# Fitting a nanobody to a DeoR family regulator

A tyrosine on a helix near the start of the chain is the landmark of this binding site, touched by several nanobody side chains at once. It belongs to the target, a DeoR family transcriptional regulator from Lactococcus lactis subsp. cremoris, shown here as what may be a single domain.

Target sequence: MINNTDDINFRLAKNYDLKRKIAVKAAENILDGDTVMIESGSTCALLAEELAFNRKNITIITNSVFIANYIRKSDSVKVILLGGEYQNNSQVNVGPLIKKVVDEFYVDKLFIGIDGFDPVRGFRSNDLARSEAIHVMAAAAKEVVILTDASKFNQNGTVTCFSFPEISQVFTDKSINAESQKILDLKKIKVTTI

Starting nanobody: QVQLQESGGGSVQAGGSLRLSCVASGSIFSAYSVDWYRQAPGKQRELVAGIVFDDITFYGDFVKGRFTISRDNAKNTVYLQMDSLKPEDTAVYYCAALIKGSSGRYERYWGHGTQVTVSS

Predicted structure:
């Protein structure tokens, strides 16, 4: 029996068309020659795809084995795959070894997904180890940008991934509930909907 | 100009099987990823299956192991094998592919659709 809640292939199929539109929108300001950091998740995998096939000379720094494999046939992208302890279902490397490599980089943007949202505590994750890896990656980025379909604003998560001041921008769809969008506006987080 | 062409739709009794095919126009099939979608009357279009290159596959929740997407590189064709069909699978099925267009950019192209009808 497939455990579908953490399986990256299963998550990729959910809201696929909408996630693709979100990813394409987020890619608009990423130019040929850029270096970006992309953590993991299905929406982020679709961003990596857009960059790998519709940009030139992109460098993608990621801890996602799935993303590295997903775009492996591109001849116009360089992937720097951060090592660590491999999680089978999400196909992501986590753990303290991430820091040893990521500290060599500083980039403008880190793109991440989320598992949930709390109006008081901020952006949520269901996995402590991935949340820790994301924090280490965020220290090497000027801005942290969230890519998510709006359903994640209607659910919570096990742990806090980021509080509101740590996030500069959210890309999502127009079905985001009005209260969540108002909270993000009050917290000065730029929200782009498709 | 690239065009996608679906075939293999039709009518079948519940429990039956159909195999859908998708090819790109011209002699060279260059799609990086190919997806199957479906749309029933009055419902939103939903993803059925996708394949990246020839080995990364993913399926919508409702498929539950009944359908298989595959790619035959020798025939430059992507298939959707549909087994154990149910009346709720009745829909127009669309092929969509990420193909390098005349502008040199990869863009998503859609086929015209093929009707699948499953009677009880």
């Amino acid at each position: 029996m497939i455990n579908n809640t953490d399986d990256i292939n299963f998550r990729l199929a959910k809201n696929y068309d909408l996630k693709r539109k979100i990813a394409v929108k987020a890619a608009e300001n990423i130019l040929d020659g850029d270096t970006v950091m992309i953590e993991s998740g299905s929406t982020c995998a679709l961003l990596a795809e857009e960059l790998a096939f519709n940009r030139k000379n992109i460098t993608i720094i990621t801890n996602s084995v799935f993303i590295a494999n997903y775009i492996r046939k591109s001849d116009s992208v360089k992937v720097i795959l951060l090592g660590g302890e491999y999680q089978n279902n999400s196909q992501v490397n986590v753990g303290p070894l991430i820091k040893k490599v990521v500290d060599e980089f500083y980039v403008d943007k880190l793109f991440i997904g989320i598992d949930g949202f709390d109006p008081v505590r901020g952006f949520r994750s269901n996995d402590l180890a991935r949340s820790e890896a994301i924090h280490v990656m965020a220290a090497a980025a000027k801005e942290v940008v969230i890519l998510t379909d709006a359903s994640k604003f209607n659910q919570n998560g096990t742990v806090t991934c980021f509080s509101f001041p740590e996030i500069s921008q959210v890309f999502t769809d127009k079905s985001i509930n009005a209260e969540s969008q108002k909270i993000l506006d009050l917290k000065k987080i730029k929200v782009t909907t498709i | 100009q690239v065009q996608l062409q679906e075939s293999g739709g039709g009518s079948v009794q519940a429990g039956g099987s159909l195999r859908l095919s998708c090819v790109a126009s011209g002699s060279i099939f260059s799609a990086y990823s190919v997806d199957w979608y479906r749309q029933a009357p009055g419902k939103q279009r939903e993803l059925v299956a996708g394949i990246v290159f020839d080995d990364i596959t993913f399926y919508g929740d409702f498929v539950k192991g009944r359908f298989t997407i595959s790619r035959d590189n020798a025939k430059n064709t992507v298939y959707l094998q549909m087994d154990s069909l149910k009346p709720e699978d009745t829909a127009v099925y669309y092929c969509a592919a990420l193909i390098k267009g005349s502008s040199g950019r990869y863009e998503r192209y859609w086929g015209h659709g093929t009707q699948v009808t499953v009677s009880s």

Residues are numbered sequentially along each chain, not by an antibody scheme. The landmark is target Tyr16, and the mostly helical site also includes target Glu49, Phe53 and Tyr70. The binder has a Phe53 of its own in CDR2, one of its three binding loops. All structures and binding outcomes here are computed, not measured.

## Candidate 1

What happens when Phe58Leu replaces an aromatic ring in CDR2?

Result: The candidate is predicted to bind worse. Binder Phe58 rests against target Leu12, Ala13 and Tyr16, whereas leucine reaches only Leu12. Binder Asp35 and Arg108 also lose their packing against target Tyr16 and Arg20, respectively. Leucine is hydrophobic but probably too small to cover this helix face, and the starting design stays.

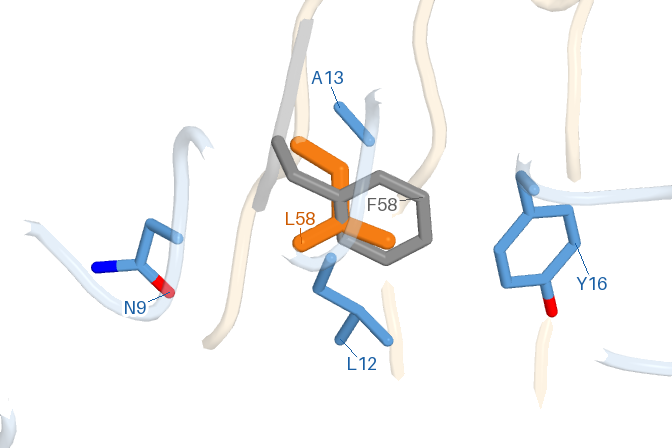
Phe58Leu beside target Leu12, Ala13 and Tyr16, with the old side chain gray, the new one orange and target residues blue. Each close-up shows one of several predicted models, with close polar atoms joined by dashes; a bond that most other predictions lack is treated as absent in the text.

## Candidate 2

How does Arg105His in CDR3 affect binding?

Result: The mutation is predicted to weaken binding and is dropped. Binder Arg105 forms a salt bridge with target Glu50 and touches Asn54, although it lies near the target's positive Arg55. Histidine cannot be placed reliably. Being shorter and mostly neutral, it is presumably a poor partner for the glutamate.

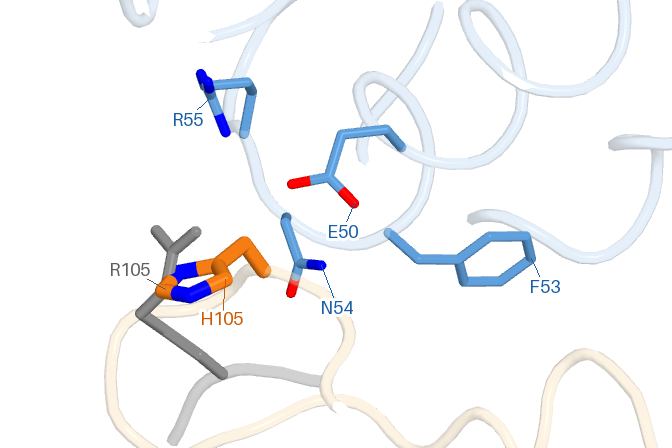
Arg105His, overlaid on the earlier pose, near target Glu50, Asn54 and Arg55.

## Candidate 3

What does Ser33Asp + Phe58Tyr, spanning CDR1 and CDR2, do?

Result: This is expected to be a much weaker binder, so neither mutation is kept. Binder Ser33 hydrogen-bonds to target Glu49 and binder Phe58 covers the Tyr16 helix, but neither replacement has a dependable position. Aspartate may repel Glu49, and the tyrosine hydroxyl may be awkward to bury. Their separate effects are unknown.

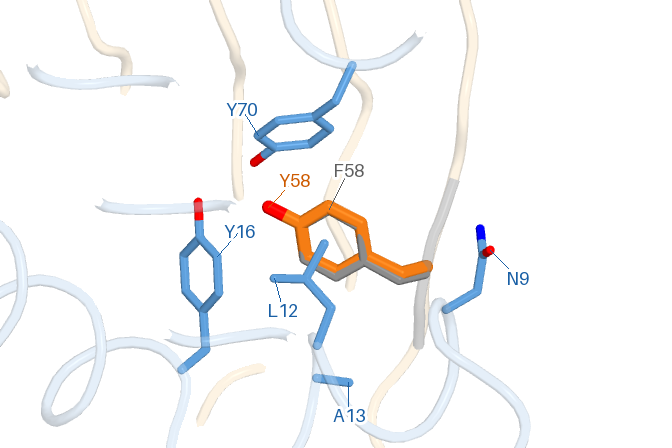
Phe58Tyr, overlaid on the earlier pose, near target Leu12, Ala13, Tyr16 and Tyr70.

## Candidate 4

How does Phe58Val fare?

Result: It is predicted to bind far worse and is set aside. The ring's contacts with target Leu12, Ala13 and Tyr16 give way to an uncertain placement. Valine is smaller than leucine and does more harm, which suggests that reach matters here.

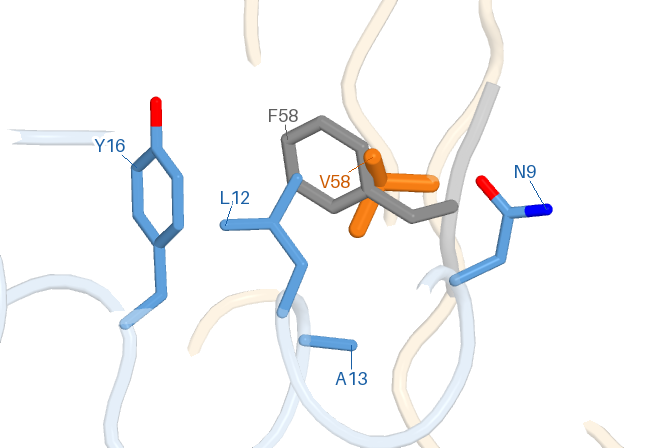
Phe58Val beside target Asn9, Leu12, Ala13 and Tyr16.

## Candidate 5

What follows from changing the charge of CDR3 with Arg105Asn + Arg108Glu?

Result: The pair is predicted to weaken binding and is not kept. Binder Arg108 lies against target Arg20, so glutamate could in principle turn repulsion into attraction. Asparagine, however, cannot reproduce binder Arg105's salt bridge to target Glu50. That loss may dominate, but neither new side chain is placed with confidence, and the blame cannot be divided.

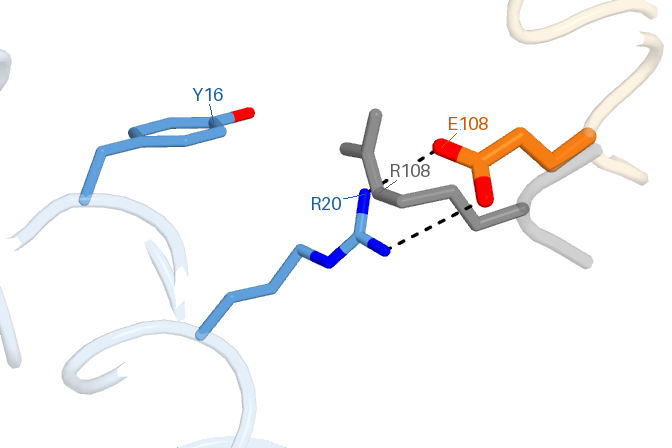
Arg108Glu beside target Tyr16 and Arg20.

## Candidate 6

What is the effect of Tyr106Asn in CDR3?

Result: Predicted binding is about the same, and tyrosine stays. Asparagine gives up the packing against target Phe53 but keeps the backbone hydrogen bond to target Asn54, which needs no ring. Elsewhere, binder Tyr37 gains a hydrogen bond to target Asp17 while some packing is lost. Either the ring contributes little or these changes cancel.

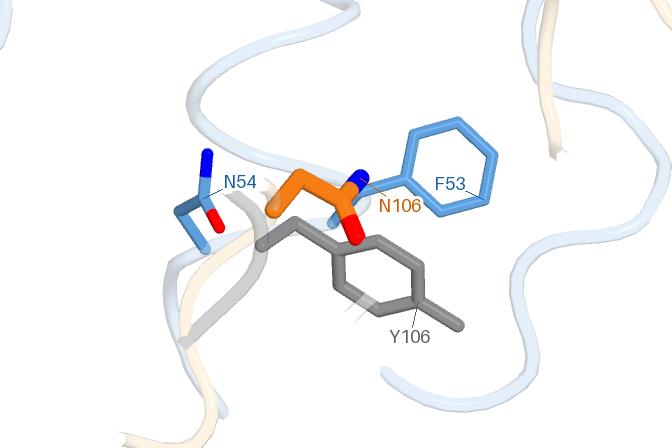
Tyr106Asn beside target Phe53 and Asn54.

## Candidate 7

How does the design respond to Phe58Pro?

Result: A far weaker binder is expected, and the mutation is discarded. Phenylalanine spans target Leu12, Ala13 and Tyr16, while proline has no well-defined placement. Proline offers much less surface and lacks a backbone NH, so it may disturb the binder's local structure as well.

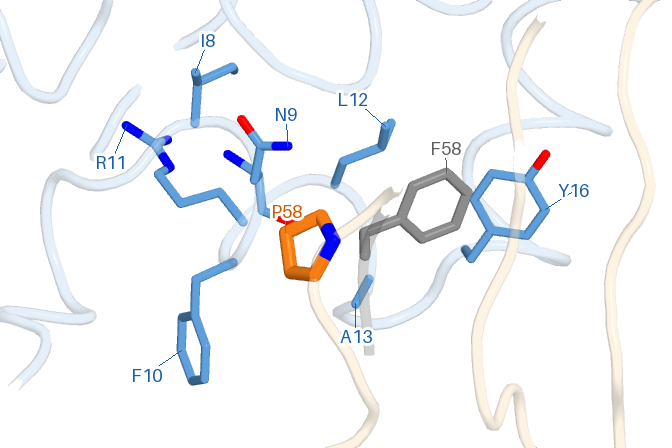
Phe58Pro, overlaid on the earlier pose, near target Ile8 through Ala13 and Tyr16.

## Candidate 8

What does Tyr32His in CDR1 do?

Result: The candidate is predicted to bind better and becomes the best design so far. Like tyrosine, histidine sits against target Glu49 and Phe53 and hydrogen-bonds to the backbone of target Tyr70. It also adds a hydrogen bond to Glu49, so its two ring nitrogens plausibly suit a spot with two polar partners. Elsewhere, binder Tyr37 gains a hydrogen bond to target Asp17, and binder Phe53 gains contact with target Tyr70.

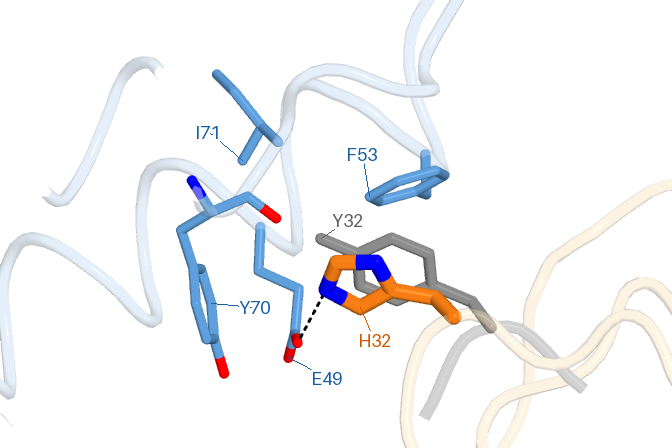
Tyr32His among target Glu49, Phe53, Tyr70 and Ile71.

## Candidate 9

With His32 in place, how does Phe53Ser + Asp54Trp in CDR2 compare?

Result: Binding is predicted to be essentially unchanged, and the pair is not adopted. Binder Phe53 leans on target Tyr70, Arg72 and Lys73. Serine instead hydrogen-bonds to the backbone of target Asn69 and Tyr70 and, through its own backbone, to Arg72. Binder Asp54 only grazes target Arg72, whereas tryptophan lies against Lys73. Other backbone hydrogen bonds come and go, and the two arrangements appear roughly equivalent.

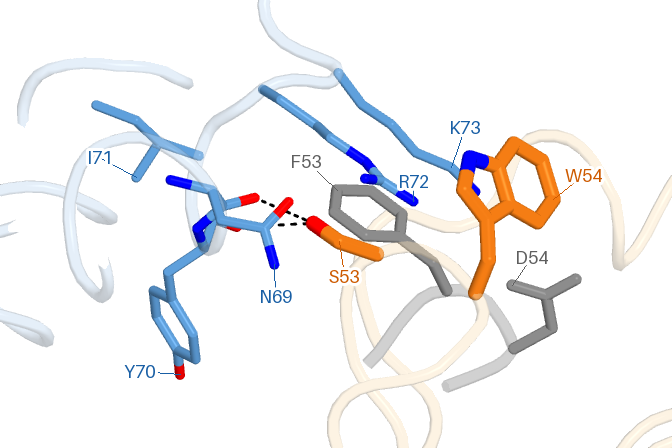
Phe53Ser + Asp54Trp beside target Asn69, Tyr70, Arg72 and Lys73.

## Candidate 10

What comes of Ser33Gly + Thr57Lys, in CDR1 and CDR2?

Result: The pair is predicted to strengthen binding, and both mutations are carried forward. Binder Ser33 by now only brushes target Tyr16 and Glu49, and glycine makes no consistent contact. At binder position 57, threonine and lysine alike scarcely reach target Asn9. These contacts do not explain the gain, and neither mutation can be credited alone.

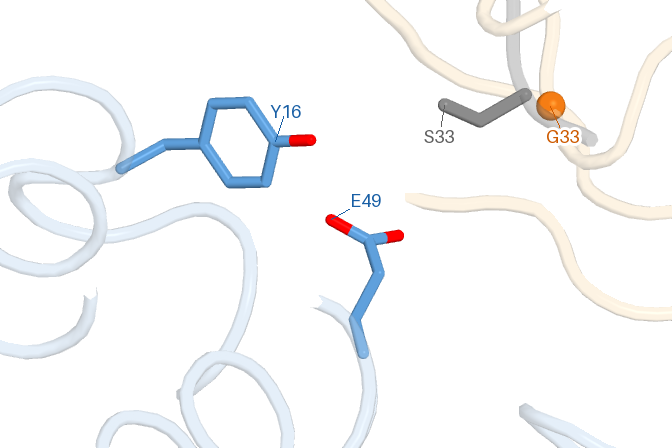
Ser33Gly near target Tyr16 and Glu49.

## Candidate 11

How does Phe58Pro behave in this updated design?

Result: It is again predicted to bind far worse, so phenylalanine remains. The ring now covers target Asn9 as well as Leu12, Ala13 and Tyr16, while proline's position is unresolved. The gains elsewhere apparently do not make this patch dispensable.

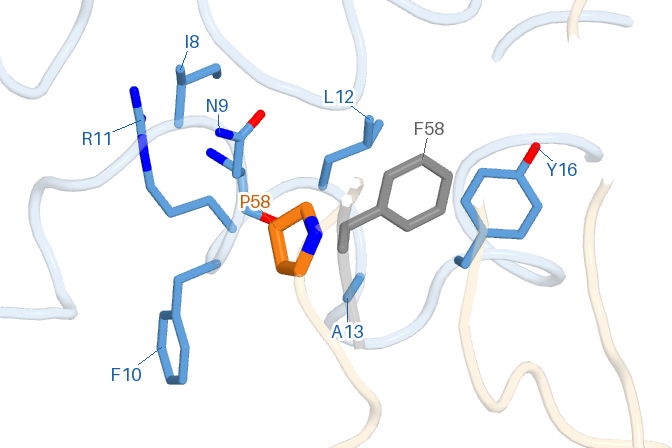
Phe58Pro, superimposed on the earlier pose, near target Asn9, Leu12, Ala13 and Tyr16.

## Candidate 12

What does Phe53Tyr + Asp55Glu in CDR2 change?

Result: The candidate is expected to bind about equally well and is not retained. Tyrosine preserves the packing against target Tyr70, Arg72 and Lys73 and adds a hydrogen bond to the Tyr70 backbone. Glutamate keeps aspartate's salt bridge with target Arg72. Meanwhile, binder His32 loses its own bond to that backbone and binder Tyr37 loses contact with target Tyr16, possibly offsetting the addition.

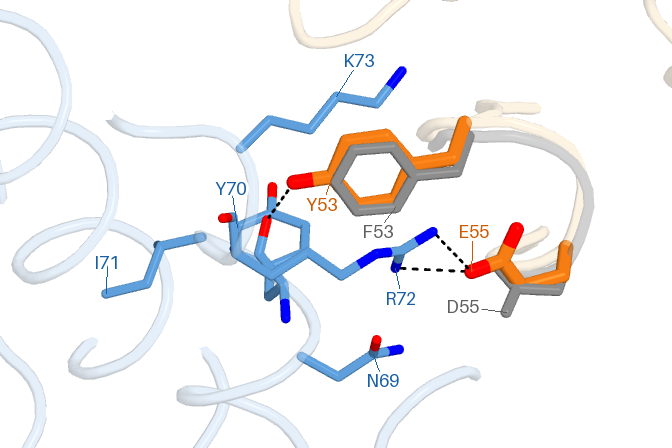
Phe53Tyr + Asp55Glu beside target Tyr70, Arg72 and Lys73.

## Candidate 13

What happens with Phe58Trp?

Result: Predicted binding stays about level, and Phe58 is kept. Tryptophan maintains the contacts with target Asn9, Leu12, Ala13 and Tyr16 and extends to Tyr70. A broad aromatic face seems to suit this helix, but surface beyond phenylalanine's brings no evident benefit.

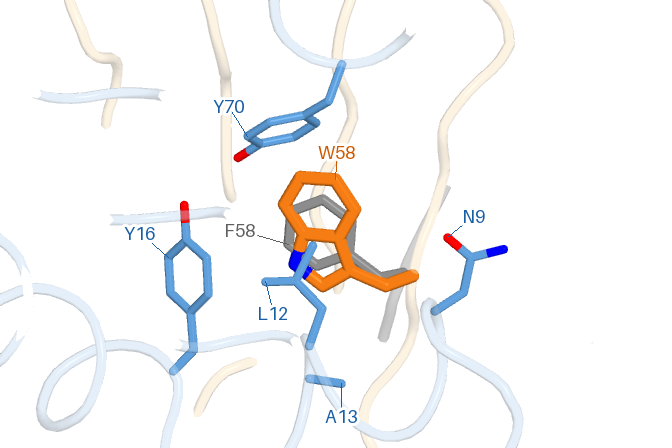
Phe58Trp among target Asn9, Leu12, Ala13, Tyr16 and Tyr70.

## Candidate 14

How does Tyr106Glu compare with the best design so far?

Result: It is predicted to weaken binding greatly and is rejected. Binder Tyr106 rests on target Phe53, while glutamate cannot be positioned with any certainty. Neutral asparagine is tolerated here in the starting design, so losing the ring is unlikely to be the whole cause. A negative charge may be unwelcome near the helix bearing target Glu49 and Glu50.

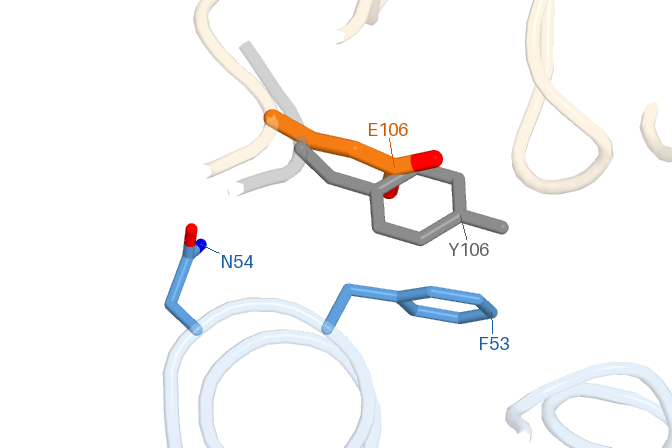
Tyr106Glu beside target Phe53 and Asn54.

## Candidate 15

What is the effect of Leu98Phe in CDR3?

Result: This is expected to be a much stronger binder, and it becomes the best design so far. Leucine touches only target Glu49, whereas phenylalanine reaches target Phe53 too. Binder His32 also gains packing against target Tyr70, and binder Arg105 recovers its salt bridge with target Glu50. The larger, flat side chain probably fills spare room beside the target's ring and steadies neighbouring contacts.

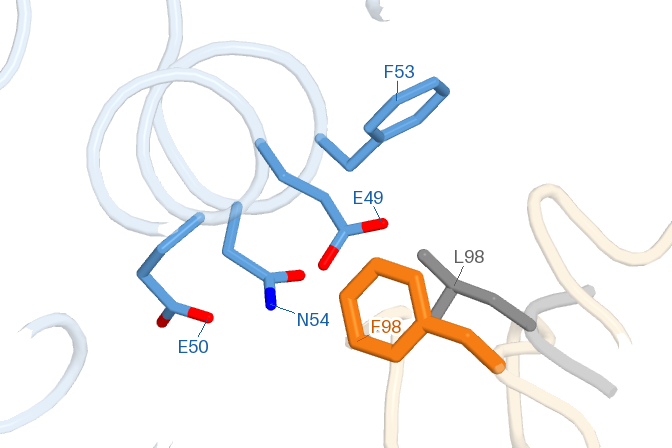
Leu98Phe beside target Glu49, Glu50, Phe53 and Asn54.

## Candidate 16

With Phe98 in place, what does His32Phe do?

Result: The candidate is predicted to bind far worse, and histidine stays. Binder His32 nestles against target Glu49, Phe53 and Tyr70, hydrogen-bonding to Glu49 and the Tyr70 backbone. Phenylalanine holds no lasting contact. The nanobody shifts, picking up contacts at target Phe10 and Ala13 while losing the bonds from binder Asp35 to target Tyr16 and binder Phe29 to target Lys73. Both histidine and tyrosine can donate a side-chain hydrogen bond, which is probably what phenylalanine is missing.

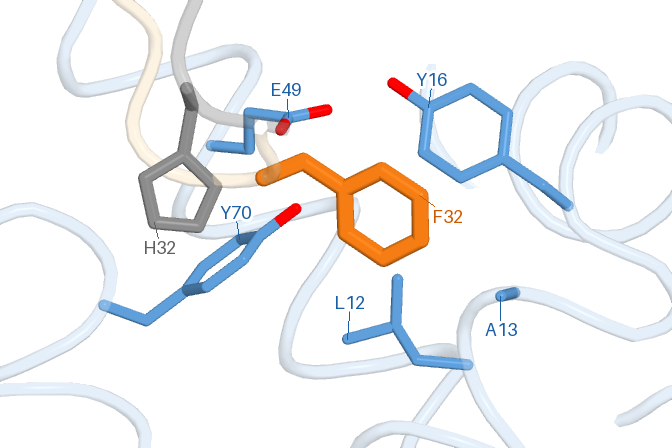
His32Phe, with the old binder overlaid on the new pose, near target Tyr16, Glu49 and Tyr70.

## Candidate 17

How does Phe53Trp in the binder's CDR2 fare?

Result: It is predicted to weaken binding and is left out. Tryptophan keeps the contacts with target Arg72 and Lys73, reaches target Phe53, and trades packing against Tyr70 for a hydrogen bond to its backbone. Binder Asp54 gains a salt bridge with target Arg72, while binder Phe29 loses its backbone bond to target Lys73. This mix of gains and losses does not clearly explain the decline.

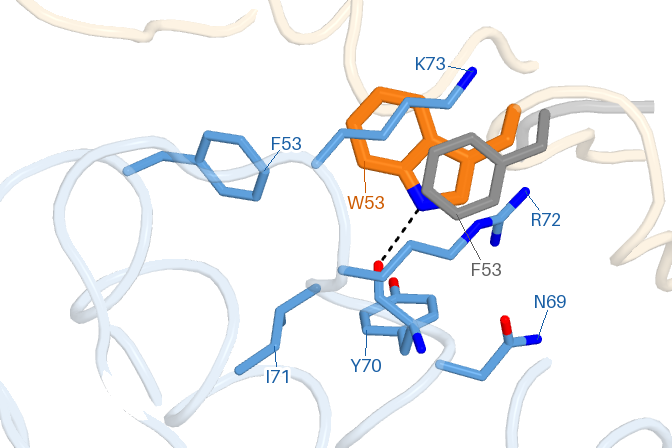
Binder Phe53Trp beside target Phe53, Tyr70, Arg72 and Lys73.

## What this target wants from a binder

The best design overall is candidate 15, carrying Tyr32His + Ser33Gly + Thr57Lys + Leu98Phe. It is predicted to bind far better than the starting nanobody, and its interface is modelled with confidence.

Final nanobody: QVQLQESGGGSVQAGGSLRLSCVASGSIFSAHGVDWYRQAPGKQRELVAGIVFDDIKFYGDFVKGRFTISRDNAKNTVYLQMDSLKPEDTAVYYCAAFIKGSSGRYERYWGHGTQVTVSS

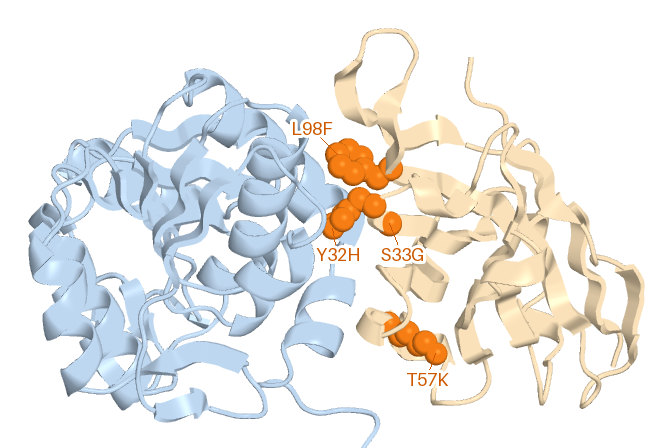
The whole final complex, with the target pale blue, the binder pale orange and side chains that differ from the start as orange spheres.

The predictions favor rings at three binder positions. Position 58 calls for phenylalanine or tryptophan across target Leu12, Ala13 and Tyr16. Position 98 prefers phenylalanine to leucine against target Glu49 and Phe53. Position 32 does best with histidine, whose polar ring links target Glu49 to the Tyr70 backbone.

Around these, the predictions favor binder Arg105 opposite target Glu50, and binder Gly33 with Lys57 as a pair. Binder Asp35, Tyr37 and Leu47 add contacts along the Tyr16 helix, though no alternatives are tested. Binder position 53 is well served by phenylalanine and accepts serine or tyrosine in the pairs tried.

The binder changes to avoid, by these predictions, are leucine, valine or proline at 58, phenylalanine at 32, glutamate at 106, tryptophan at 53, loss of Arg105, and Ser33Asp + Phe58Tyr. An added contact does not by itself improve predicted binding, so each needs weighing against what the rest of the interface gives up.